# Designing a minibinder for an Armatimonadota Rieske protein

The target is a Rieske 2Fe-2S domain-containing protein from Armatimonadota.

Target sequence: MPFSQTEIALKSVNLGSIQQIPPGEGREFAVDGELIAIFHSRNGKTYATQALCPHRQAPLADGLLGGATLQCPYHAWKFDLETGRKLGDDACELDTYAVNLTAAGEIILTL

Starting binder sequence: QALLEELARYSEEELFNMFAEIIDARMDAIEREAEASGDEERERKAEEEMREFAKMMKEEYKELFRAREAQ

Structure prediction before any mutation:
């Protein structure tokens, strides 16, 4: 196959139980020198994004969460956590990361 | 208290949209007032005021879900 390990350059990190994040809330994690926000949505999904809003560096984990939509706490910008796109225009977007739960409910983040 | 009981009947999507709109409208009003002032100190205070309002509203939003779970 044509893919090389160097081109993908990804790794998985276990961040612990999803139970450390109350449903409907987010939490910031420091992973390999990066700040990552993990969101425990009441829609049954888990999302991972950059920790800081690109507009004014707001801590996104402190935002208002409904389903897959996050409202930034500093200037009320809304983002779709599945795509990282800002709602209302396409002037910016968040970095998003693959995140999954194990059968035991542990957070597996892929960078 | 009575407001919390009334809002407990709404879906999560409805509650999110309601709270998000209130926050957006209030932040917009604060920002516009600060901009019109032309005063750097007022603009700095406006940022803090917007953050405190959003924090307060998020706590109210979270309390609605805690109230639902207690019923």
């Amino acid at each position: 196959m044509p893919f090389s390990q160097t081109e993908i350059a990804l790794k998985s990190v276990n961040l612990g139980s999803i139970q450390q994040i109350p449903p409907g809330e987010g939490r910031e994690f420091a992973v390999d020198g990066e700040l990552i926000a993990i969101f425990h949505s009441r829609n049954g999904k888990t999302y991972a994004t950059q920790a800081l809003c690109p507009h004014r560096q707001a801590p996104l984990a402190d935002g208002l969460l409904g389903g897959a939509t996050l409202q930034c706490p500093y200037h009320a910008w809304k983002f779709d956590l599945e795509t990282g796109r800002k709602l209302g225009d396409d002037a910016c977007e968040l970095d998003t990361y693959a995140v999954n739960l194990t059968a035991a409910g542990e957070i597996i983040l892929t960078l | 208290q009575a407001l919390l009981e009334e809002l407990a009947r709404y879906s999560e999507e409805e509650l999110f949209n309601m709270f998000a709109e209130i926050i957006d409208a209030r932040m917009d009003a604060i920002e516009r007032e600060a901009e019109a002032s032309g005063d750097e100190e007022r603009e700095r205070k406006a940022e803090e005021e917007m953050r405190e309002f959003a924090k307060m509203m998020k706590e109210e939003y979270k309390e609605l879900f805690r109230a639902r779970e207690a019923q």

All structures and binding outcomes here are predictions, with no experimental measurement behind them.

## Helix 3 and the target's loops

The first variant combines E47R and F65R on binder helix 3. E47 forms a salt bridge with target R56 and a hydrogen bond to H75, while F65 rests against target R42. The variant is predicted to bind far more weakly. The pose shifts, R47 only grazes target Y74, and R65 lies near R42. Lost charge pairing and new repulsion are both plausible causes.

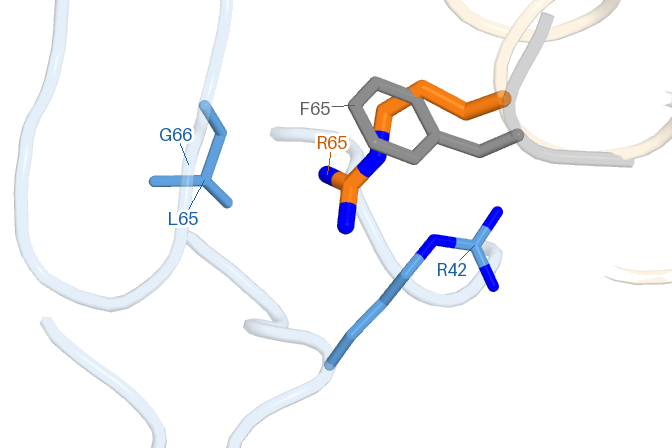
F65R near target R42, L65 and G66, with the old binder overlaid on the new pose (old side chain gray, new orange, target residues blue). Dashes in these pictures mark polar contacts in a single prediction; a bond that most other predictions lack is treated as absent in the text.

Next come F19L and M27V on helix 2, where F19 brushes target L64 and M27 lies across target Y74, H75 and A76. Predicted affinity falls. L19 still brushes L64, but V27 no longer packs against Y74, suggesting that valine is too short.

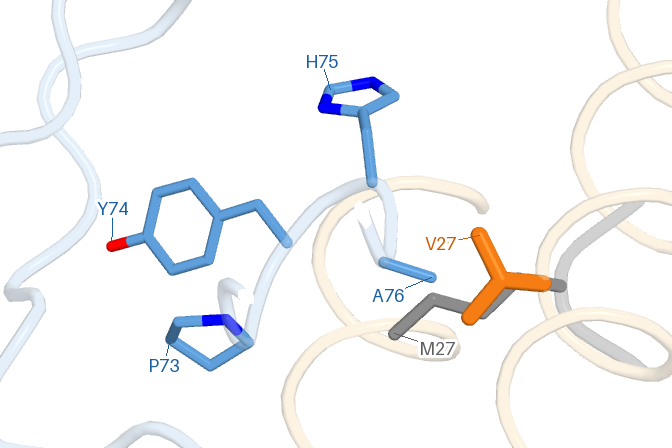
M27V beside target P73, Y74, H75 and A76.

E12Q and E47M replace a helix 2 glutamate lying against target R42 and the glutamate bonded to target R56 and H75. Predicted affinity is much lower. Q12 still meets R42 and M47 contacts R56 and Y74, but binder M27 loses Y74 and H75. Removing two acids beside target arginines may be costly in this pose.

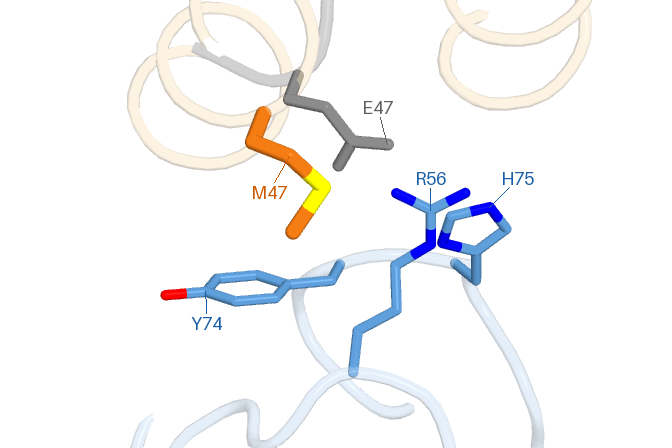
E47M with target R56, Y74 and H75.

## Helix 2 and the target's strands

F16S, A20Y, D24L and M27W alter one face of helix 2. F16 covers target L64, L65, G66, T69 and Q71, A20 makes a backbone hydrogen bond with Q71, D24 touches A76, and M27 spans Y74 to A76. The set is predicted to diminish binding sharply. No reliable pose emerges, so stripping a hydrophobic anchor while adding bulk nearby is only a tentative explanation.

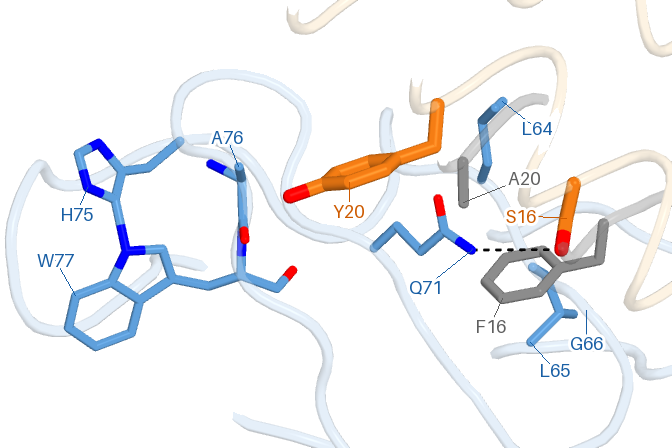
F16S and A20Y with target L64, L65, G66, Q71, H75, A76 and W77.

F16L, A20G and D24R revisit three of those sites, joined by K62N, which replaces a helix 3 lysine paired with target E25. This variant is predicted to bind more tightly and becomes the parent sequence. L16 nestles against target L64, T69, Q71 and K78 and makes a backbone hydrogen bond with Q71, while G20 and R24 make only glancing contacts. Binder N62 and N17 gain hydrogen bonds to target R42 and K78, respectively, and E12 forms a salt bridge with R42. Smaller residues may seat the helix better, though no single replacement can take the credit.

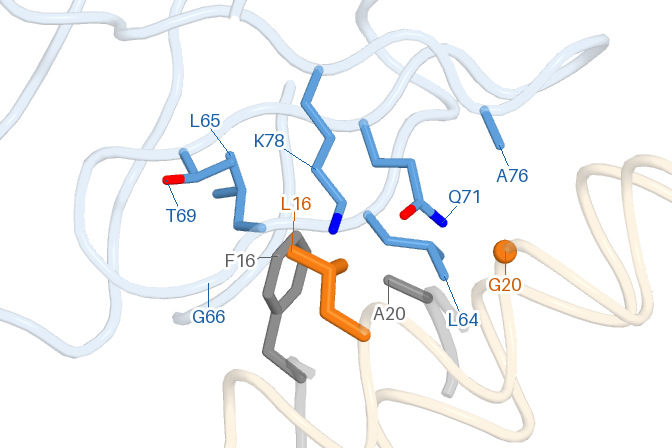
F16L and A20G against target L64, L65, G66, T69, Q71, A76 and K78.

## Around target Y74 and R42

In the new parent sequence, E47 hydrogen-bonds to target Y74 and F65 still leans on target R42. With E47P and F65L, predicted affinity is essentially unchanged, so neither is kept. P47 only skims Y74, and the leucine takes over the R42 contact. Binder E69 gains a salt bridge with R42 as E12 loses one. Apparently neither the E47 bond nor the aromatic ring is essential here.

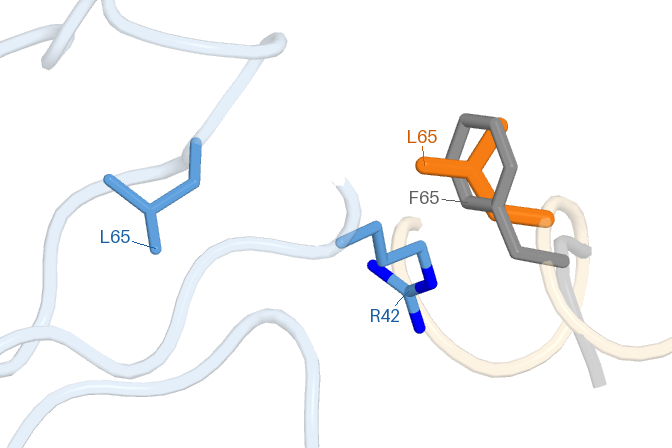
F65L beside target R42 and L65.

E31Y replaces a helix 2 glutamate hydrogen-bonded to target H75, and A54F enlarges a helix 3 alanine that lightly touches target D62, P73 and Y74. The pair is predicted to bind more weakly. Y31 loses the bond, while F54 presses against target G63, L64, C72 and P73. Binder L16 loses its hold on Q71, so the ring may be displacing helix 2.

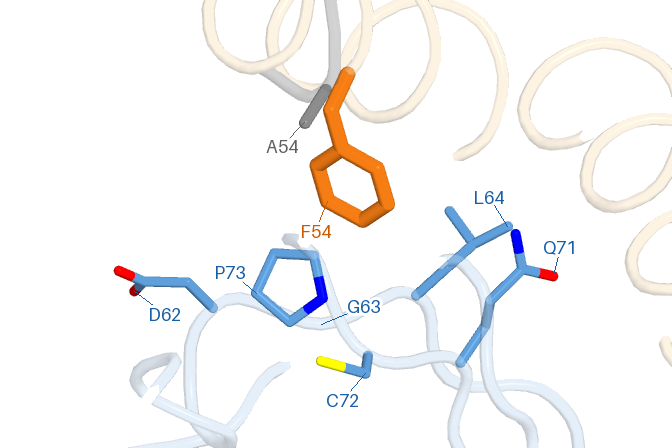
A54F among target D62, G63, L64, Q71, C72 and P73, with the old binder overlaid on the new pose.

The next variant carries L16A, I23Y, E47V and R66M. L16 occupies the target patch around Q71, I23 packs against target L64 and Y74, E47 bonds to Y74, and R66 brushes target E25. Predicted affinity falls steeply. A16 retains only its backbone bond, V47 grazes Y74, and Y23 and M66 find no stable partner. Lost hydrophobic packing at 16 and 23 is the likeliest cause.

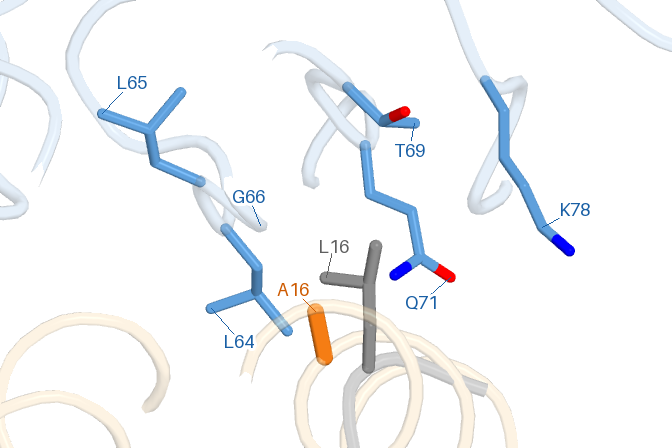
L16A facing target L64, L65, G66, T69, Q71 and K78.

E48R changes a residue with no lasting target contact, while N62K restores lysine in place of the asparagine bonded to target R42. Predicted affinity is lower. R48 remains unengaged, K62 regains its salt bridge with target E25, and binder I23 loses target L64. This hints that asparagine suits position 62 better, although E48R could contribute.

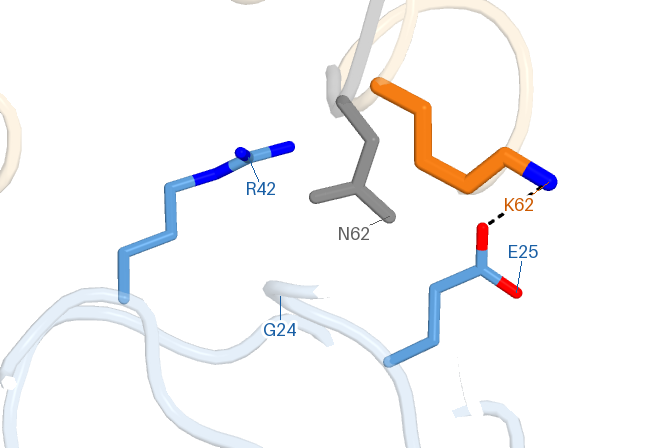
N62K near target G24, E25 and R42.

## Packing and charge along both helices

L16I and E47K replace the leucine on the target's strands and the glutamate bonded to target Y74. Predicted affinity holds about level, and the parent sequence stays. I16 contacts target L64, L65 and Q71 and keeps the backbone bond, while K47 only brushes Y74. A similarly sized aliphatic residue seems sufficient at 16, and 47 now tolerates even charge reversal.

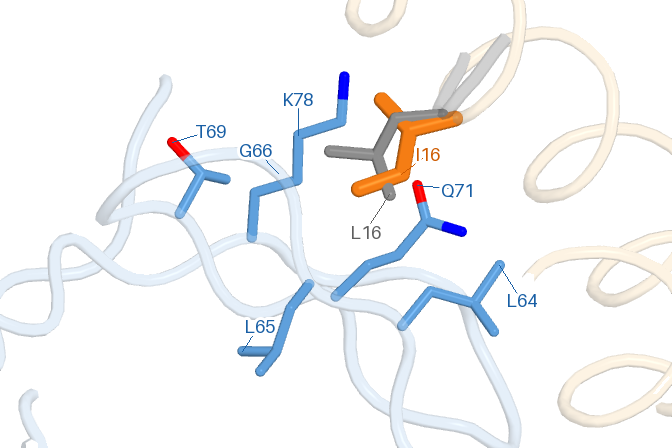
L16I against target L64, L65, G66, T69, Q71 and K78.

E12R, L16Y, R24M and E31V run along helix 2. E12 contacts target R42 and G66, L16 fills its strand patch, R24 skims target Y74 and H75, and E31 bonds to H75. Together they are predicted to diminish binding. Y16 packs extensively and hydrogen-bonds to the target backbone at L64, T69 and Q71, and M24 skims the same residues as before. However, R12 and V31 disengage, and losing both acids may outweigh anything tyrosine adds.

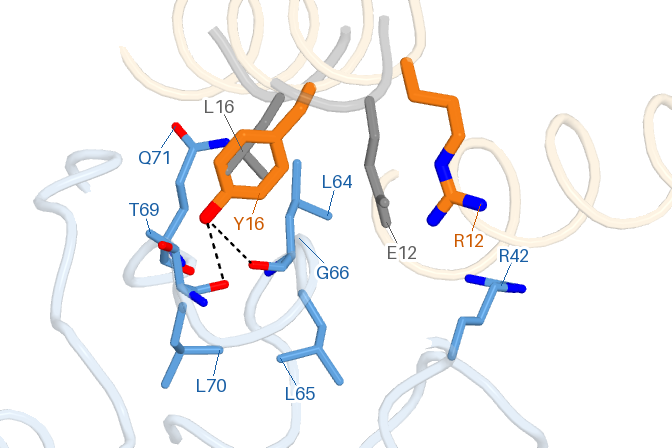
L16Y and E12R with target R42, L64, L65, G66, T69, L70 and Q71.

Another variant combines E12M, D28S, E47F and F65L. E12 and F65 both meet target R42, D28 grazes target H75, and E47 bonds to target Y74. Predicted affinity barely moves, and none is retained. M12 keeps the G66 contact, S28 disengages, F47 brushes Y74, and the leucine lies against R42. Binder E69 again pairs with R42, perhaps compensating for E12.

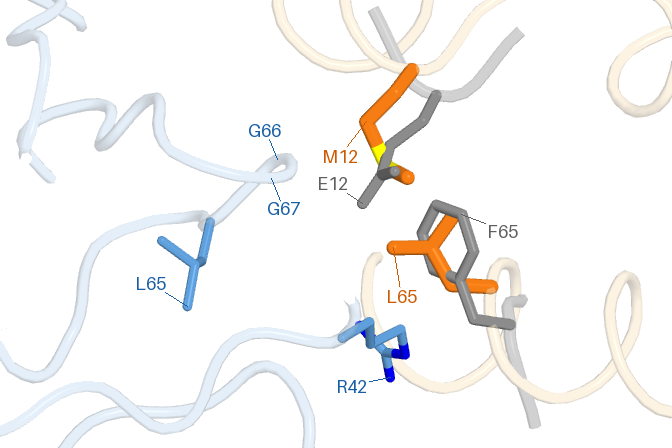
E12M and F65L beside target R42, L65, G66 and G67.

## The target loop from P73 to H75

R24K, E31K, M50T and A54I all face this loop. R24 and A54 touch it lightly, E31 bonds to target H75, and M50 packs against target Y74. The variant is predicted to bind much more weakly. K24 makes only slight contact, and K31 brings positive charge near target R56. I54 meets P73 and Y74, but T50 and binder I23 both lose Y74. Repulsion and disrupted packing probably share the blame.

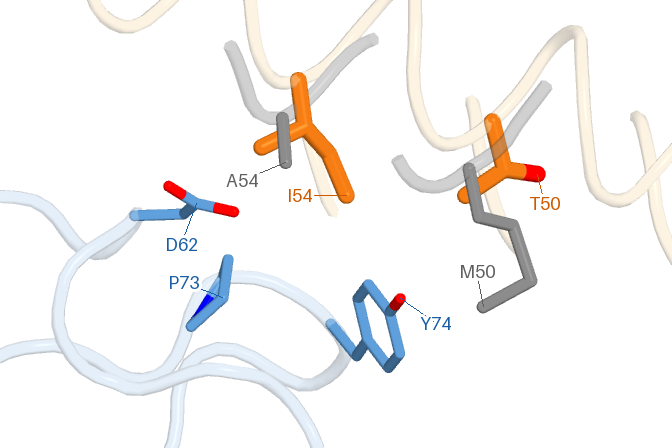
A54I and M50T near target D62, P73 and Y74.

E12N, N17E, I23W and E31H replace residues that engage, respectively, target R42 and G66, K78, L64 and Y74, and H75. Predicted affinity is far lower. The pose is too uncertain for contacts to explain this, though tryptophan may be too bulky at 23.

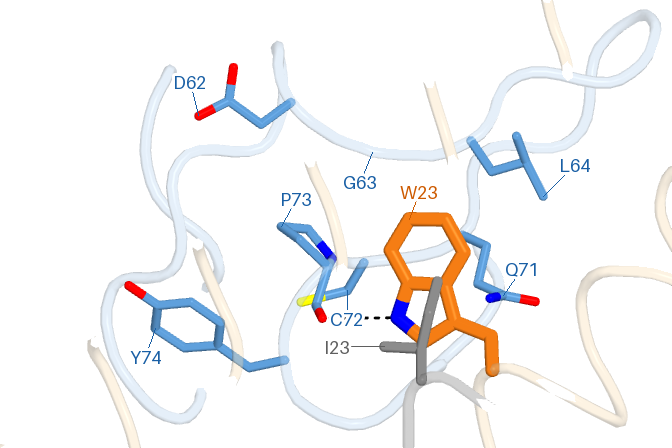
I23W with target D62, G63, L64, Q71, C72, P73 and Y74.

With I23E, M27S, E31P and R51K, the changes affect two hydrophobic residues against target Y74, the partner of target H75, and an arginine skimming target P59 and Y74. Predicted affinity falls sharply. E23 and S27 both hydrogen-bond to the Y74 backbone, but position 23 loses L64, P31 disengages, and K51 only grazes Y74. Polar bonds seem a poor substitute for hydrophobic cover, and proline may also distort the helix.

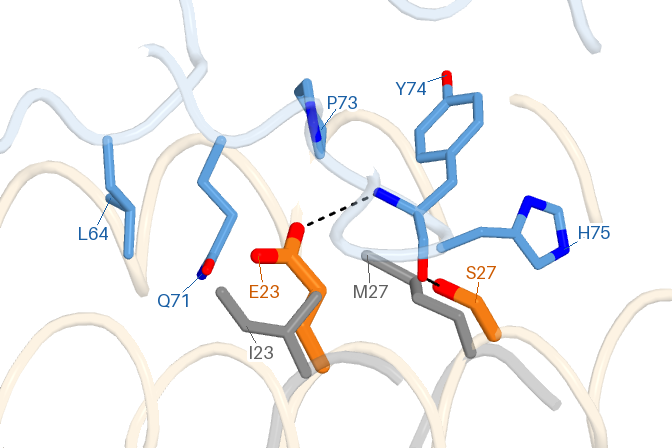
I23E and M27S beside target L64, Q71, P73, Y74 and H75.

## The rim at target R42

M18Y changes a helix 2 residue with no consistent target contact, and F65Q changes the phenylalanine against target R42. The pair is predicted to boost binding, and both are kept. Y18 stays clear of the target, while Q65 lies against R42. Binder E69 takes over the R42 salt bridge from E12, and binder R66 comes near that like charge. A neutral polar residue may suit this charged rim, but the same salt bridge exchange accompanies F65L without benefit, so the contacts do not explain the gain.

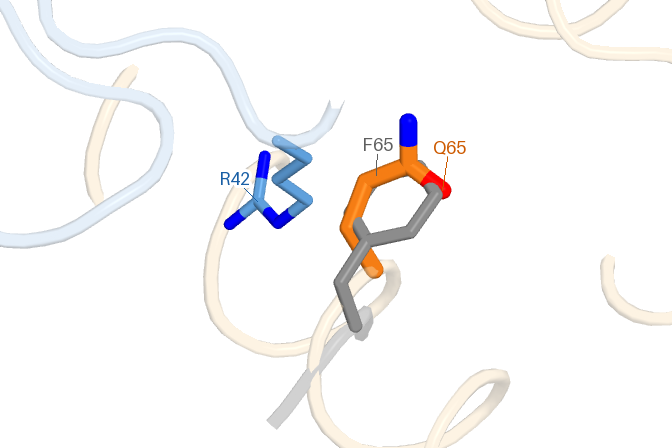
F65Q beside target R42.

## What the target wants from a binder

The best design carries F16L, M18Y, A20G, D24R, K62N and F65Q. It is predicted to bind far more tightly than the starting binder, with a confidently modelled interface.

Final binder sequence: QALLEELARYSEEELLNYFGEIIRARMDAIEREAEASGDEERERKAEEEMREFAKMMKEEYNELQRAREAQ

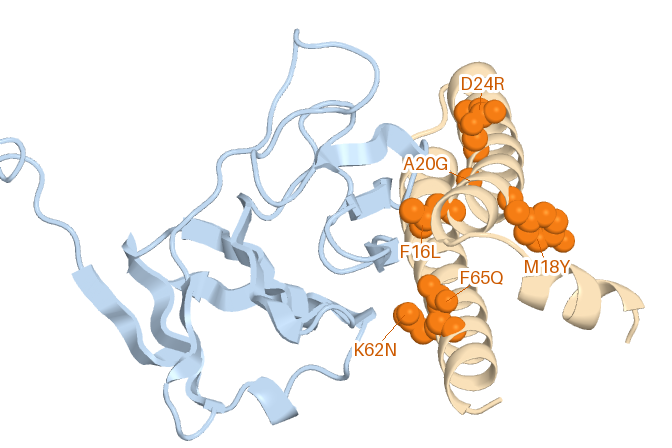
The final complex, with the target pale blue, the binder pale orange and side chains that differ from the start as orange spheres.

The predictions favor a hydrophobic center over target L64 and Y74: leucine or isoleucine at binder position 16, with I23, M27 and M50 retained and a small residue at 54. Binder F19, K58 and Y61 also cover target L64, and K58 pairs with target D62, although K58 and Y61 are never varied.

At the edges, the predictions favor acidic or neutral polar partners for the target's basic residues. Binder E31 meets target R56 and H75, N17 meets K78, and N62, Q65 and E69 gather around R42. Position 47 is permissive in the later parent sequence.

Variants with lower predicted affinity suggest avoiding very small residues at 16, aromatics or charge at 23, short side chains at 27 and 50, bulk at 54, loss of E31, and positive charge at 12 or 65. Because the replacements always come in groups, these preferences remain inferences.